# A nanobody against a Pseudomonadota DNA repair protein

The target was a DNA repair protein from Pseudomonadota, or possibly one domain of it.

Target sequence: MNTMTVDDFHATIEFDPELDMFRGEILGLNGGADFYGKNPKELRTELKRSLQTFLDVCKEKGIEPRRHIA

Starting nanobody, numbered sequentially along the chain: EVQLLESGGGLVQPGGSLRLSCAASGRASEIKIYGWFRQAPGKGREFVATILEVGDRTYYGDSVKGRFTISRDNSKNTAYLQMNSLRAEDTAVYYCAAALVYTRGVRDERSYWYWGQGTQVTVSS

The predicted pose of the binder on its target:
Amino acid sequence: MNTMTVDDFHATIEFDPELDMFRGEILGLNGGADFYGKNPKELRTELKRSLQTFLDVCKEKGIEPRRHIA
Amino acid sequence: EVQLLESGGGLVQPGGSLRLSCAASGRASEIKIYGWFRQAPGKGREFVATILEVGDRTYYGDSVKGRFTISRDNSKNTAYLQMNSLRAEDTAVYYCAAALVYTRGVRDERSYWYWGQGTQVTVSS
């Protein structure tokens, strides 16, 4: 399993052959915040962007961003 | 904040065509996913189509596949739904939806945070 961590958030990474890109899924969120990148540097950048956007929307909507139960 | 406004609905005969538009404003340049859902009277909201910014990848509901085409124009912050070969069962209020991040559940209405007010499409003789 390919994974990536930024701050205390973990993401799983898998290859998307139709797009010839990698897709990440940030784990443990009360919702979804996936991202795409062609290489590890892009993936970390896009992870940070998607995470911040998700957190901003959670604040706007009054929603707890983390799923508290596994 | 994102605002979505649908247009292009109306009355059309079976076999006809309509093109719906969804104009986005506010944080519209940050939209990663546009979706179309529909709701017929007395029924739940049904997934119609979605388009992802990445690769313009599209997904369609089984009942509309081959007849409907979703597209977008980022320069106008607008998504479109071209509806061809319309049938009576396509009669519904059509809703535009949007999200600012990608998700795996594009067919799930809970993946979309912003919604338009809806535009009526009626297919009748």

All structures and effects on binding described here came from computer prediction, not from laboratory measurement.

## CDR3 and the target's helix

The first step was G105R, in the binder's CDR3 loop, and with it predicted affinity climbed. Neither glycine nor arginine made a steady contact with the target. Elsewhere, the binder's W113 began to pack against target F54, while its T103 lost a backbone hydrogen bond to target R23. Replacing a flexible glycine may have changed how the loop settled, but direct contacts did not explain the gain. G105R became part of the parent sequence, the best design so far and the basis for the next step.

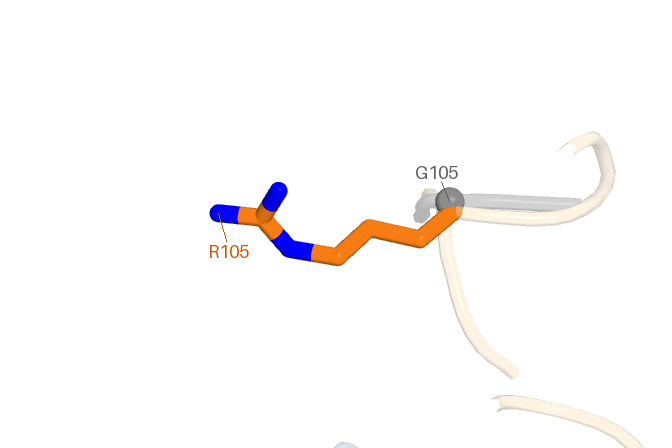
G105R, with the old side chain in gray and the new one in orange; target residues, blue in these close-ups, are too distant to appear here. These views use one predicted model apiece and draw its polar contacts as dashes; the text counts only contacts that most of the models share.

With Y114H, near the end of CDR3, the modelled complex was likely no different in strength from that of the parent sequence. The tyrosine had only grazed V57 on the target's helix, and histidine found no lasting partner. Little was given up or gained, and Y114 stayed.

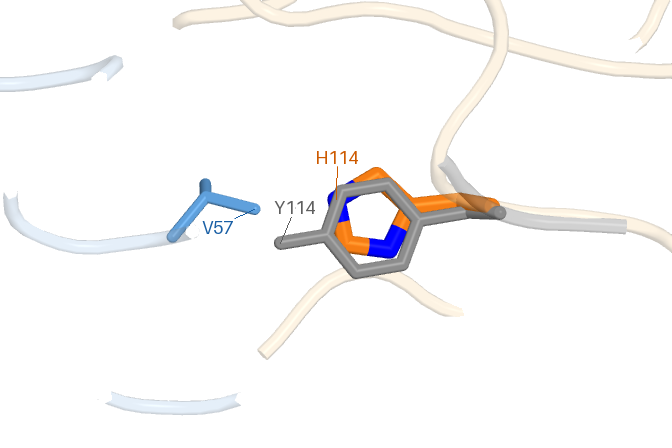
Y114H beside target V57.

As for W113V, one position earlier, predicted binding was unaffected. The tryptophan had lain against T53, F54 and V57 of the target's helix, whereas the much smaller valine reached only V57. This suggested that a hydrophobic contact with V57 was enough to match the large ring. The parent sequence kept its tryptophan.

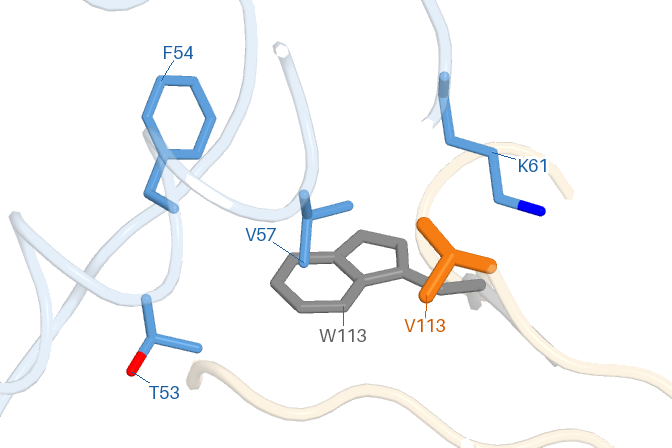
W113V with target T53, F54, V57 and K61.

## CDR3 along the target's strand and loop

When R104N was applied to CDR3, the computed strength of binding persisted unchanged. The arginine had formed salt bridges with target E14 and E25, but had also pressed against target R23, which shares its positive charge. Neutral asparagine gave up both the attraction and the repulsion and made a backbone hydrogen bond to target D34, while the binder's L100 gained one to target R49. These changes may have balanced out, and the mutation was not kept.

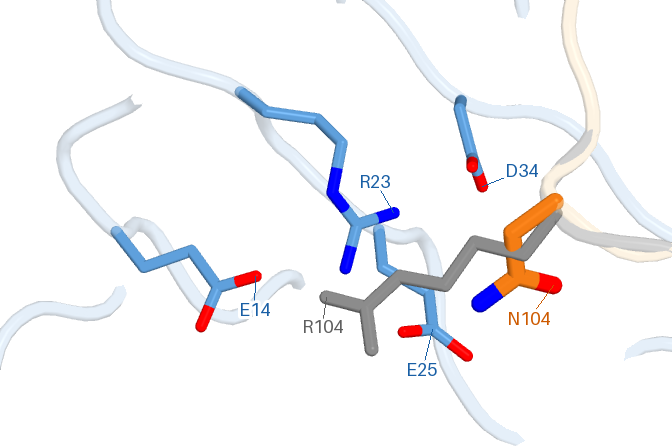
R104N among target E14, R23, E25 and D34.

V101H, also in CDR3, appeared to impair predicted binding severely. The valine had nestled between A33 in a target loop and S50 and T53 on the helix. Histidine touched target G32 and A33 and hydrogen-bonded to the G32 backbone, but lost the helix contacts. A larger, more polar ring probably fitted poorly in a space suited to a compact hydrophobic group. Neither its hydrogen bond nor new packing of binder R57 on target E18 made up for that, so V101 remained.

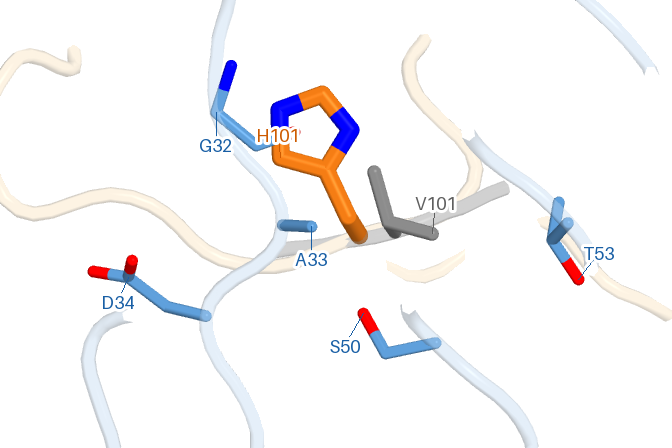
V101H with target G32, A33, D34, S50 and T53.

## CDR2 and the target's L19 loop

Carrying R57F in CDR2, the binder was predicted to bind less readily. Its arginine had made salt bridges with target D16 and E18 while lying against target L19. Phenylalanine packed on E18 and L19 but offered no charge to the acidic pair. Either the missing charge or the stiff ring could have been responsible, and the arginine was retained.

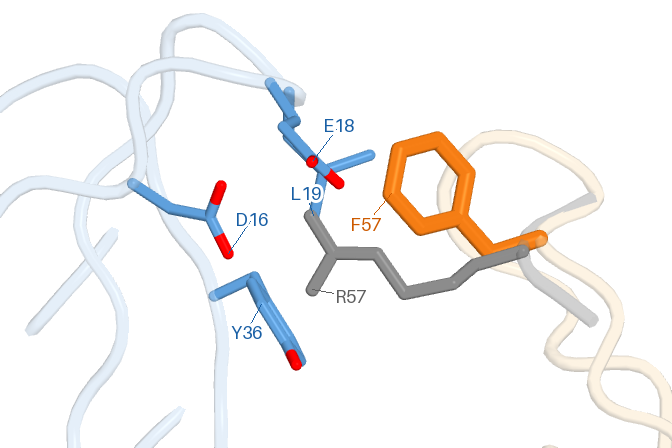
R57F facing target D16, E18, L19 and Y36.

Where G55F was made in the same loop, predicted affinity fell sharply. The glycine had only brushed target L19, while phenylalanine packed against both L19 and M21. Hydrophobic contacts like these usually look attractive, and they did not account for the loss. Glycine can adopt backbone angles that other residues resist, so CDR2 may have needed it for its shape, or the ring may have crowded the approach. G55 stayed.

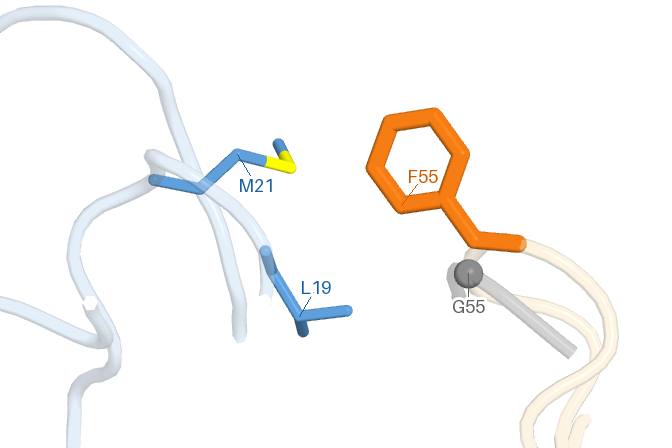
G55F next to target L19 and M21.

## The two ends of CDR3 and its middle

The modelled complex bearing W113Y was likely tighter than that of the parent sequence. Tryptophan had covered target T53, F54 and V57. Tyrosine kept V57, reached I63 just beyond the helix and made a backbone hydrogen bond to target K61, while the neighboring binder residue Y114 settled against target E60. The smaller ring seemed to seat this stretch of CDR3 better at the end of the helix. W113Y joined G105R in the parent sequence.

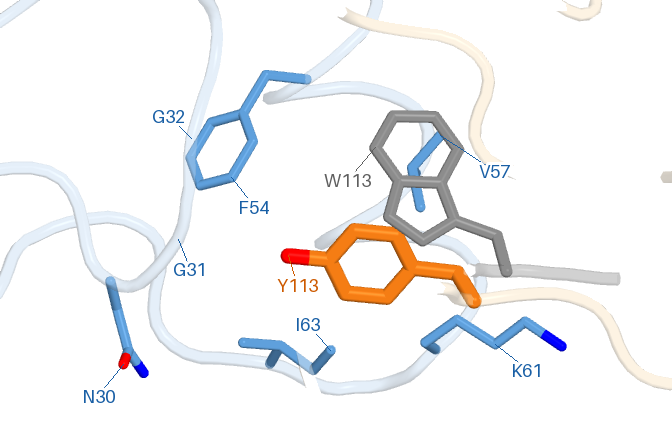
W113Y with target F54, V57, K61 and I63 and the nearby N30–G32 loop.

In the case of R110S, computed binding was unaffected. Neither the long, charged arginine nor the small serine held a contact with the target, which fitted a CDR3 position lying outside the interface. The mutation was set aside.

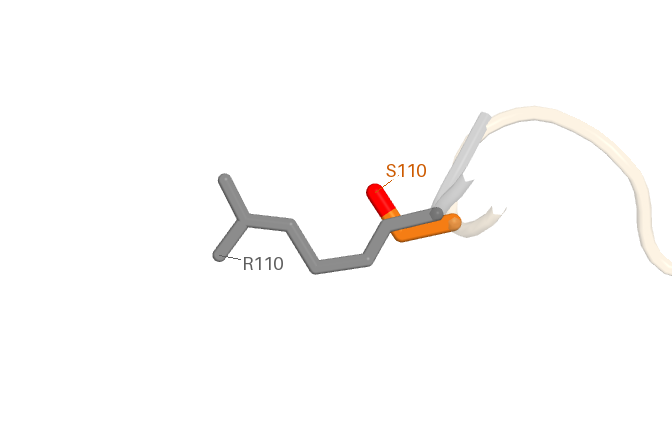
R110S, with no target residue near enough to be drawn.

When T103E was introduced into CDR3, binding was expected to hold steady. Threonine had lightly touched target G32 and D34, and glutamate made a hydrogen bond to the G32 backbone. Farther away, the binder's E1 packed on target E60 and made a backbone hydrogen bond to it, and its R27 formed a salt bridge with target D56. Exposed polar contacts compete with water, which may be why these brought no net benefit. T103 was retained.

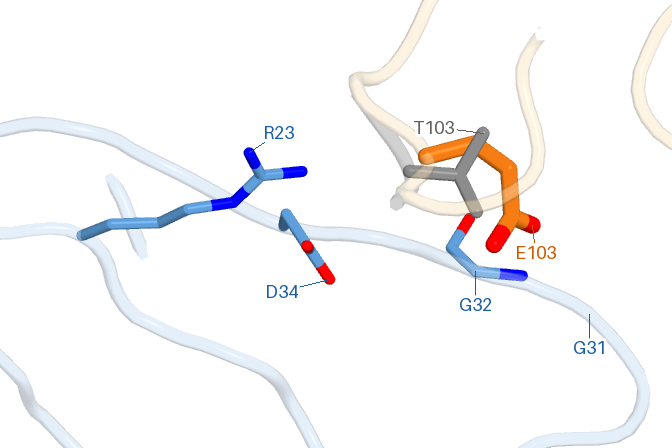
T103E with target R23, G31, G32 and D34.

## Around the target's charged patches

R57G appeared to impair binding in the prediction. Removing this CDR2 side chain erased the salt bridges to target D16 and E18 and the packing on L19, leaving no steady contact. It also removed a positive charge near target R23, but any relief was evidently too small to compensate. The parent sequence kept R57.

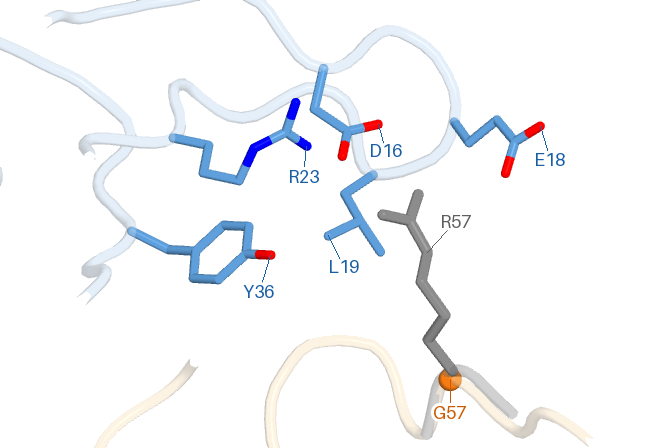
R57G with target D16, E18, L19, R23 and Y36.

With R104K in CDR3, the binder was predicted to bind as before. Lysine preserved the positive charge and lay against target R23, but did not reproduce arginine's salt bridges to target E14 and E25. As with asparagine, losing those bridges cost nothing evident, which suggested that they contributed little overall. R104 stayed.

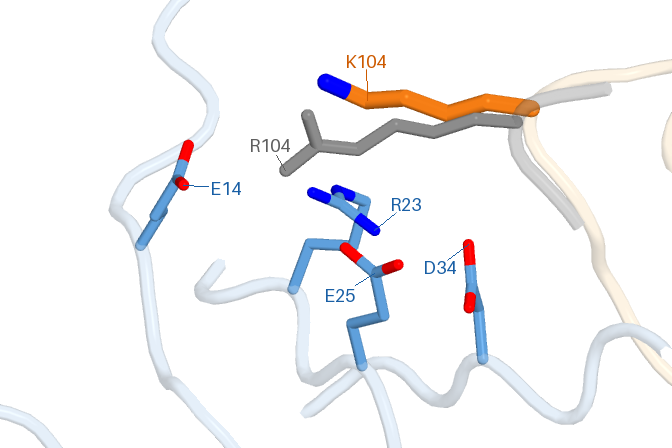
R104K among target E14, R23, E25 and D34.

Where T103I was made, modelled affinity was preserved. In place of threonine's glancing contacts with target G32 and D34, isoleucine made a backbone hydrogen bond to target R23. The binder's R104 also packed on target E25, and the E1 hydrogen bond to target E60 and the R27 salt bridge to target D56 reappeared. With polar, acidic and hydrophobic residues all faring alike, position 103 looked permissive, and the threonine was left in place.

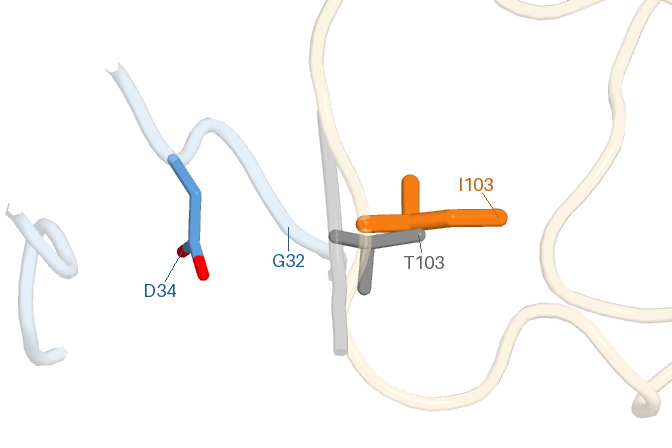
T103I beside target G32 and D34.

## Side chains at the helix end and the acidic sites

The complex bearing Y113F was likely no different in predicted strength from that of the parent sequence. Without the hydroxyl, this CDR3 residue still packed on target V57 and kept the backbone hydrogen bond to K61, although the I63 contact dropped away. Tyrosine's advantage over tryptophan therefore probably came from the size and placement of its ring more than from its hydroxyl. Y113 was kept.

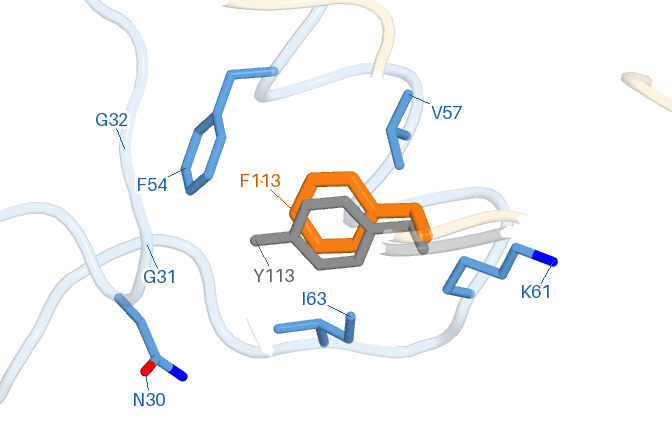
Y113F with target F54, V57, K61 and I63 and the N30–G32 loop.

As for R57W in CDR2, predicted binding suffered. Like phenylalanine, tryptophan lay against target E18 and L19 and lost the salt bridges to D16 and E18. New contacts from binder E1 to target E60 and from binder L100 to target V57 did not rescue it. A broad, rigid ring again seemed a poor match for this partly acidic surface, and the mutation was dropped.

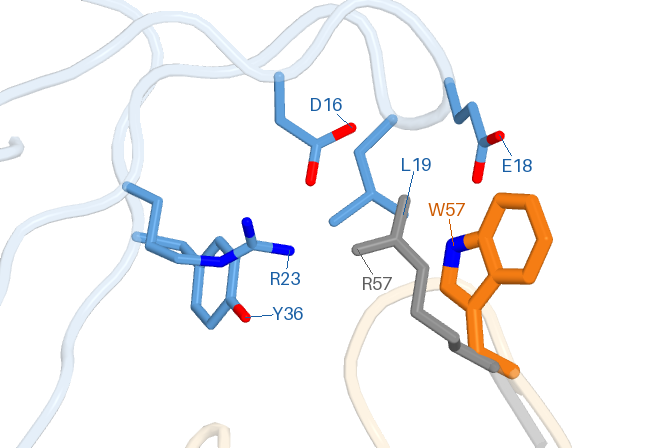
R57W facing target D16, E18, L19, R23 and Y36.

When R104H was applied to CDR3, binding was expected to weaken. Histidine packed on target E25 and made a backbone hydrogen bond to D34, giving up the salt bridges to E14 and E25. That loss alone was an unlikely explanation, because asparagine and lysine had lost them too without a penalty. The ring's shape may have been awkward here, though the contacts did not settle the question. R104 remained.

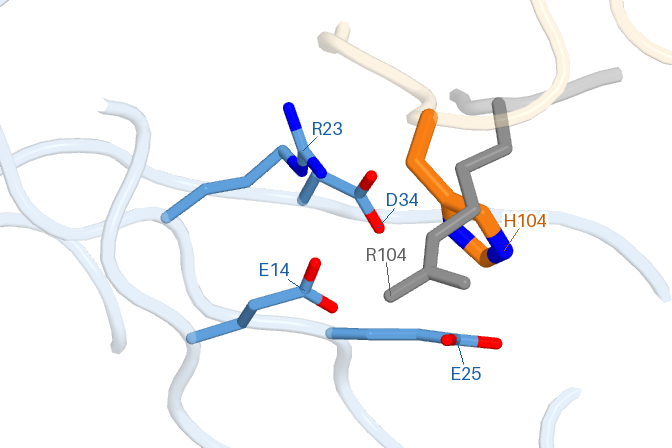
R104H among target E14, R23, E25 and D34.

## Across the three binding loops

K32R, in CDR1, appeared to have no effect on computed binding. The lysine had sat near R49 on the target's helix, one positive charge beside another. Arginine added some packing against R49 but left the charge mismatch in place, and the mutation was not adopted.

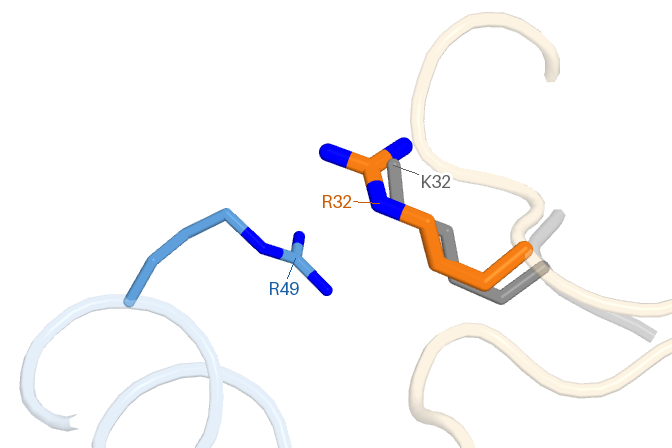
K32R beside target R49.

Given R57M in CDR2, the binder was predicted to bind as readily as before. Methionine kept the packing on target L19, while losing both the salt bridges to D16 and E18 and the like charge near R23. This changed the reading of the position, since charge was apparently dispensable. What methionine shared with arginine, and what glycine and the aromatic rings lacked, was a long, flexible chain that could lie along L19. With no gain, R57 stayed.

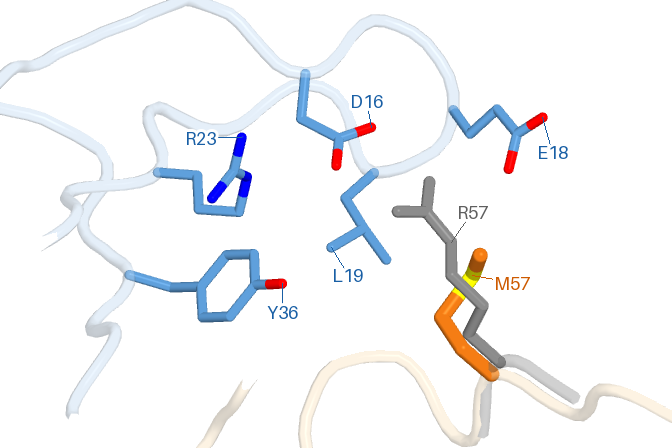
R57M with target D16, E18, L19, R23 and Y36.

Where A99S was made, near the start of CDR3, predicted affinity climbed. Neither alanine nor serine contacted the target steadily. Elsewhere, binder R57 gained packing on target E18, and binder V101 lost its contact with target S50. The added hydroxyl may have adjusted the base of the loop, but the contacts offered no clear explanation. A99S was carried forward.

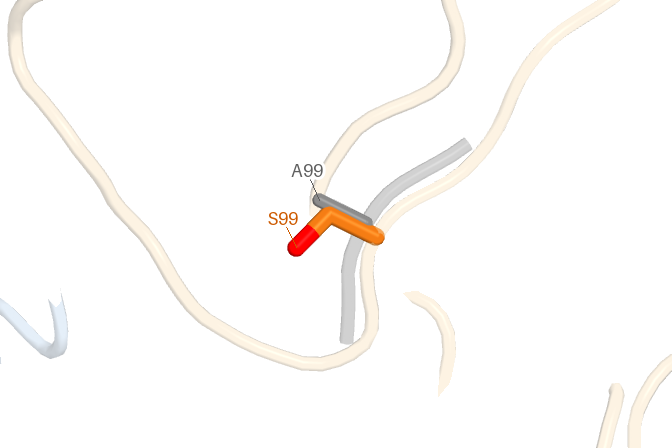
A99S, with no target residue within drawing distance.

## The whole interface

The best design combined A99S, G105R and W113Y. It was predicted to bind far better than the starting nanobody, with a confidently modelled interface.

Final sequence: EVQLLESGGGLVQPGGSLRLSCAASGRASEIKIYGWFRQAPGKGREFVATILEVGDRTYYGDSVKGRFTISRDNSKNTAYLQMNSLRAEDTAVYYCAASLVYTRRVRDERSYYYWGQGTQVTVSS

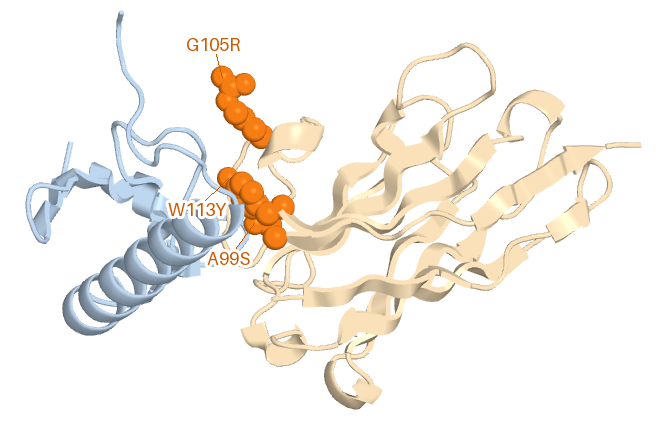
The final complex, with the target in pale blue, the binder in pale orange and the side chains that differ from the start as orange spheres.

## What the predictions favor for this target

The predictions favored a binder whose CDR3 spanned the target's helix and the loop beside it. Binder L100 rested on target T53, and a compact hydrophobic V101 fitted against A33, T53 and F54. Binder Y102, which was never varied, paired its backbone with target A33 and D34 and packed on D34 and Y36. At the helix end, position 113 did best with a tyrosine or phenylalanine ring on target V57. Its neighbor Y114 met target E60 and K61 in the final model, although histidine had been tolerated there earlier.

In CDR2, the unvaried V54 covered target L19 and Y36. The models preferred glycine to phenylalanine at 55, and a long, flexible arginine or methionine at 57. Binder position 104, facing the mixed charges of target R23 and E25, accepted arginine, lysine or asparagine. Serine at 99 and arginine at 105 were favored without steady target contacts of their own, possibly through the shape of CDR3.

The changes to avoid were above all histidine at 101 and phenylalanine at 55, followed by aromatic rings or glycine at 57 and histidine at 104. Extra contacts alone were a poor guide to predicted affinity, which seemed to depend more on each side chain's size and flexibility suiting its place.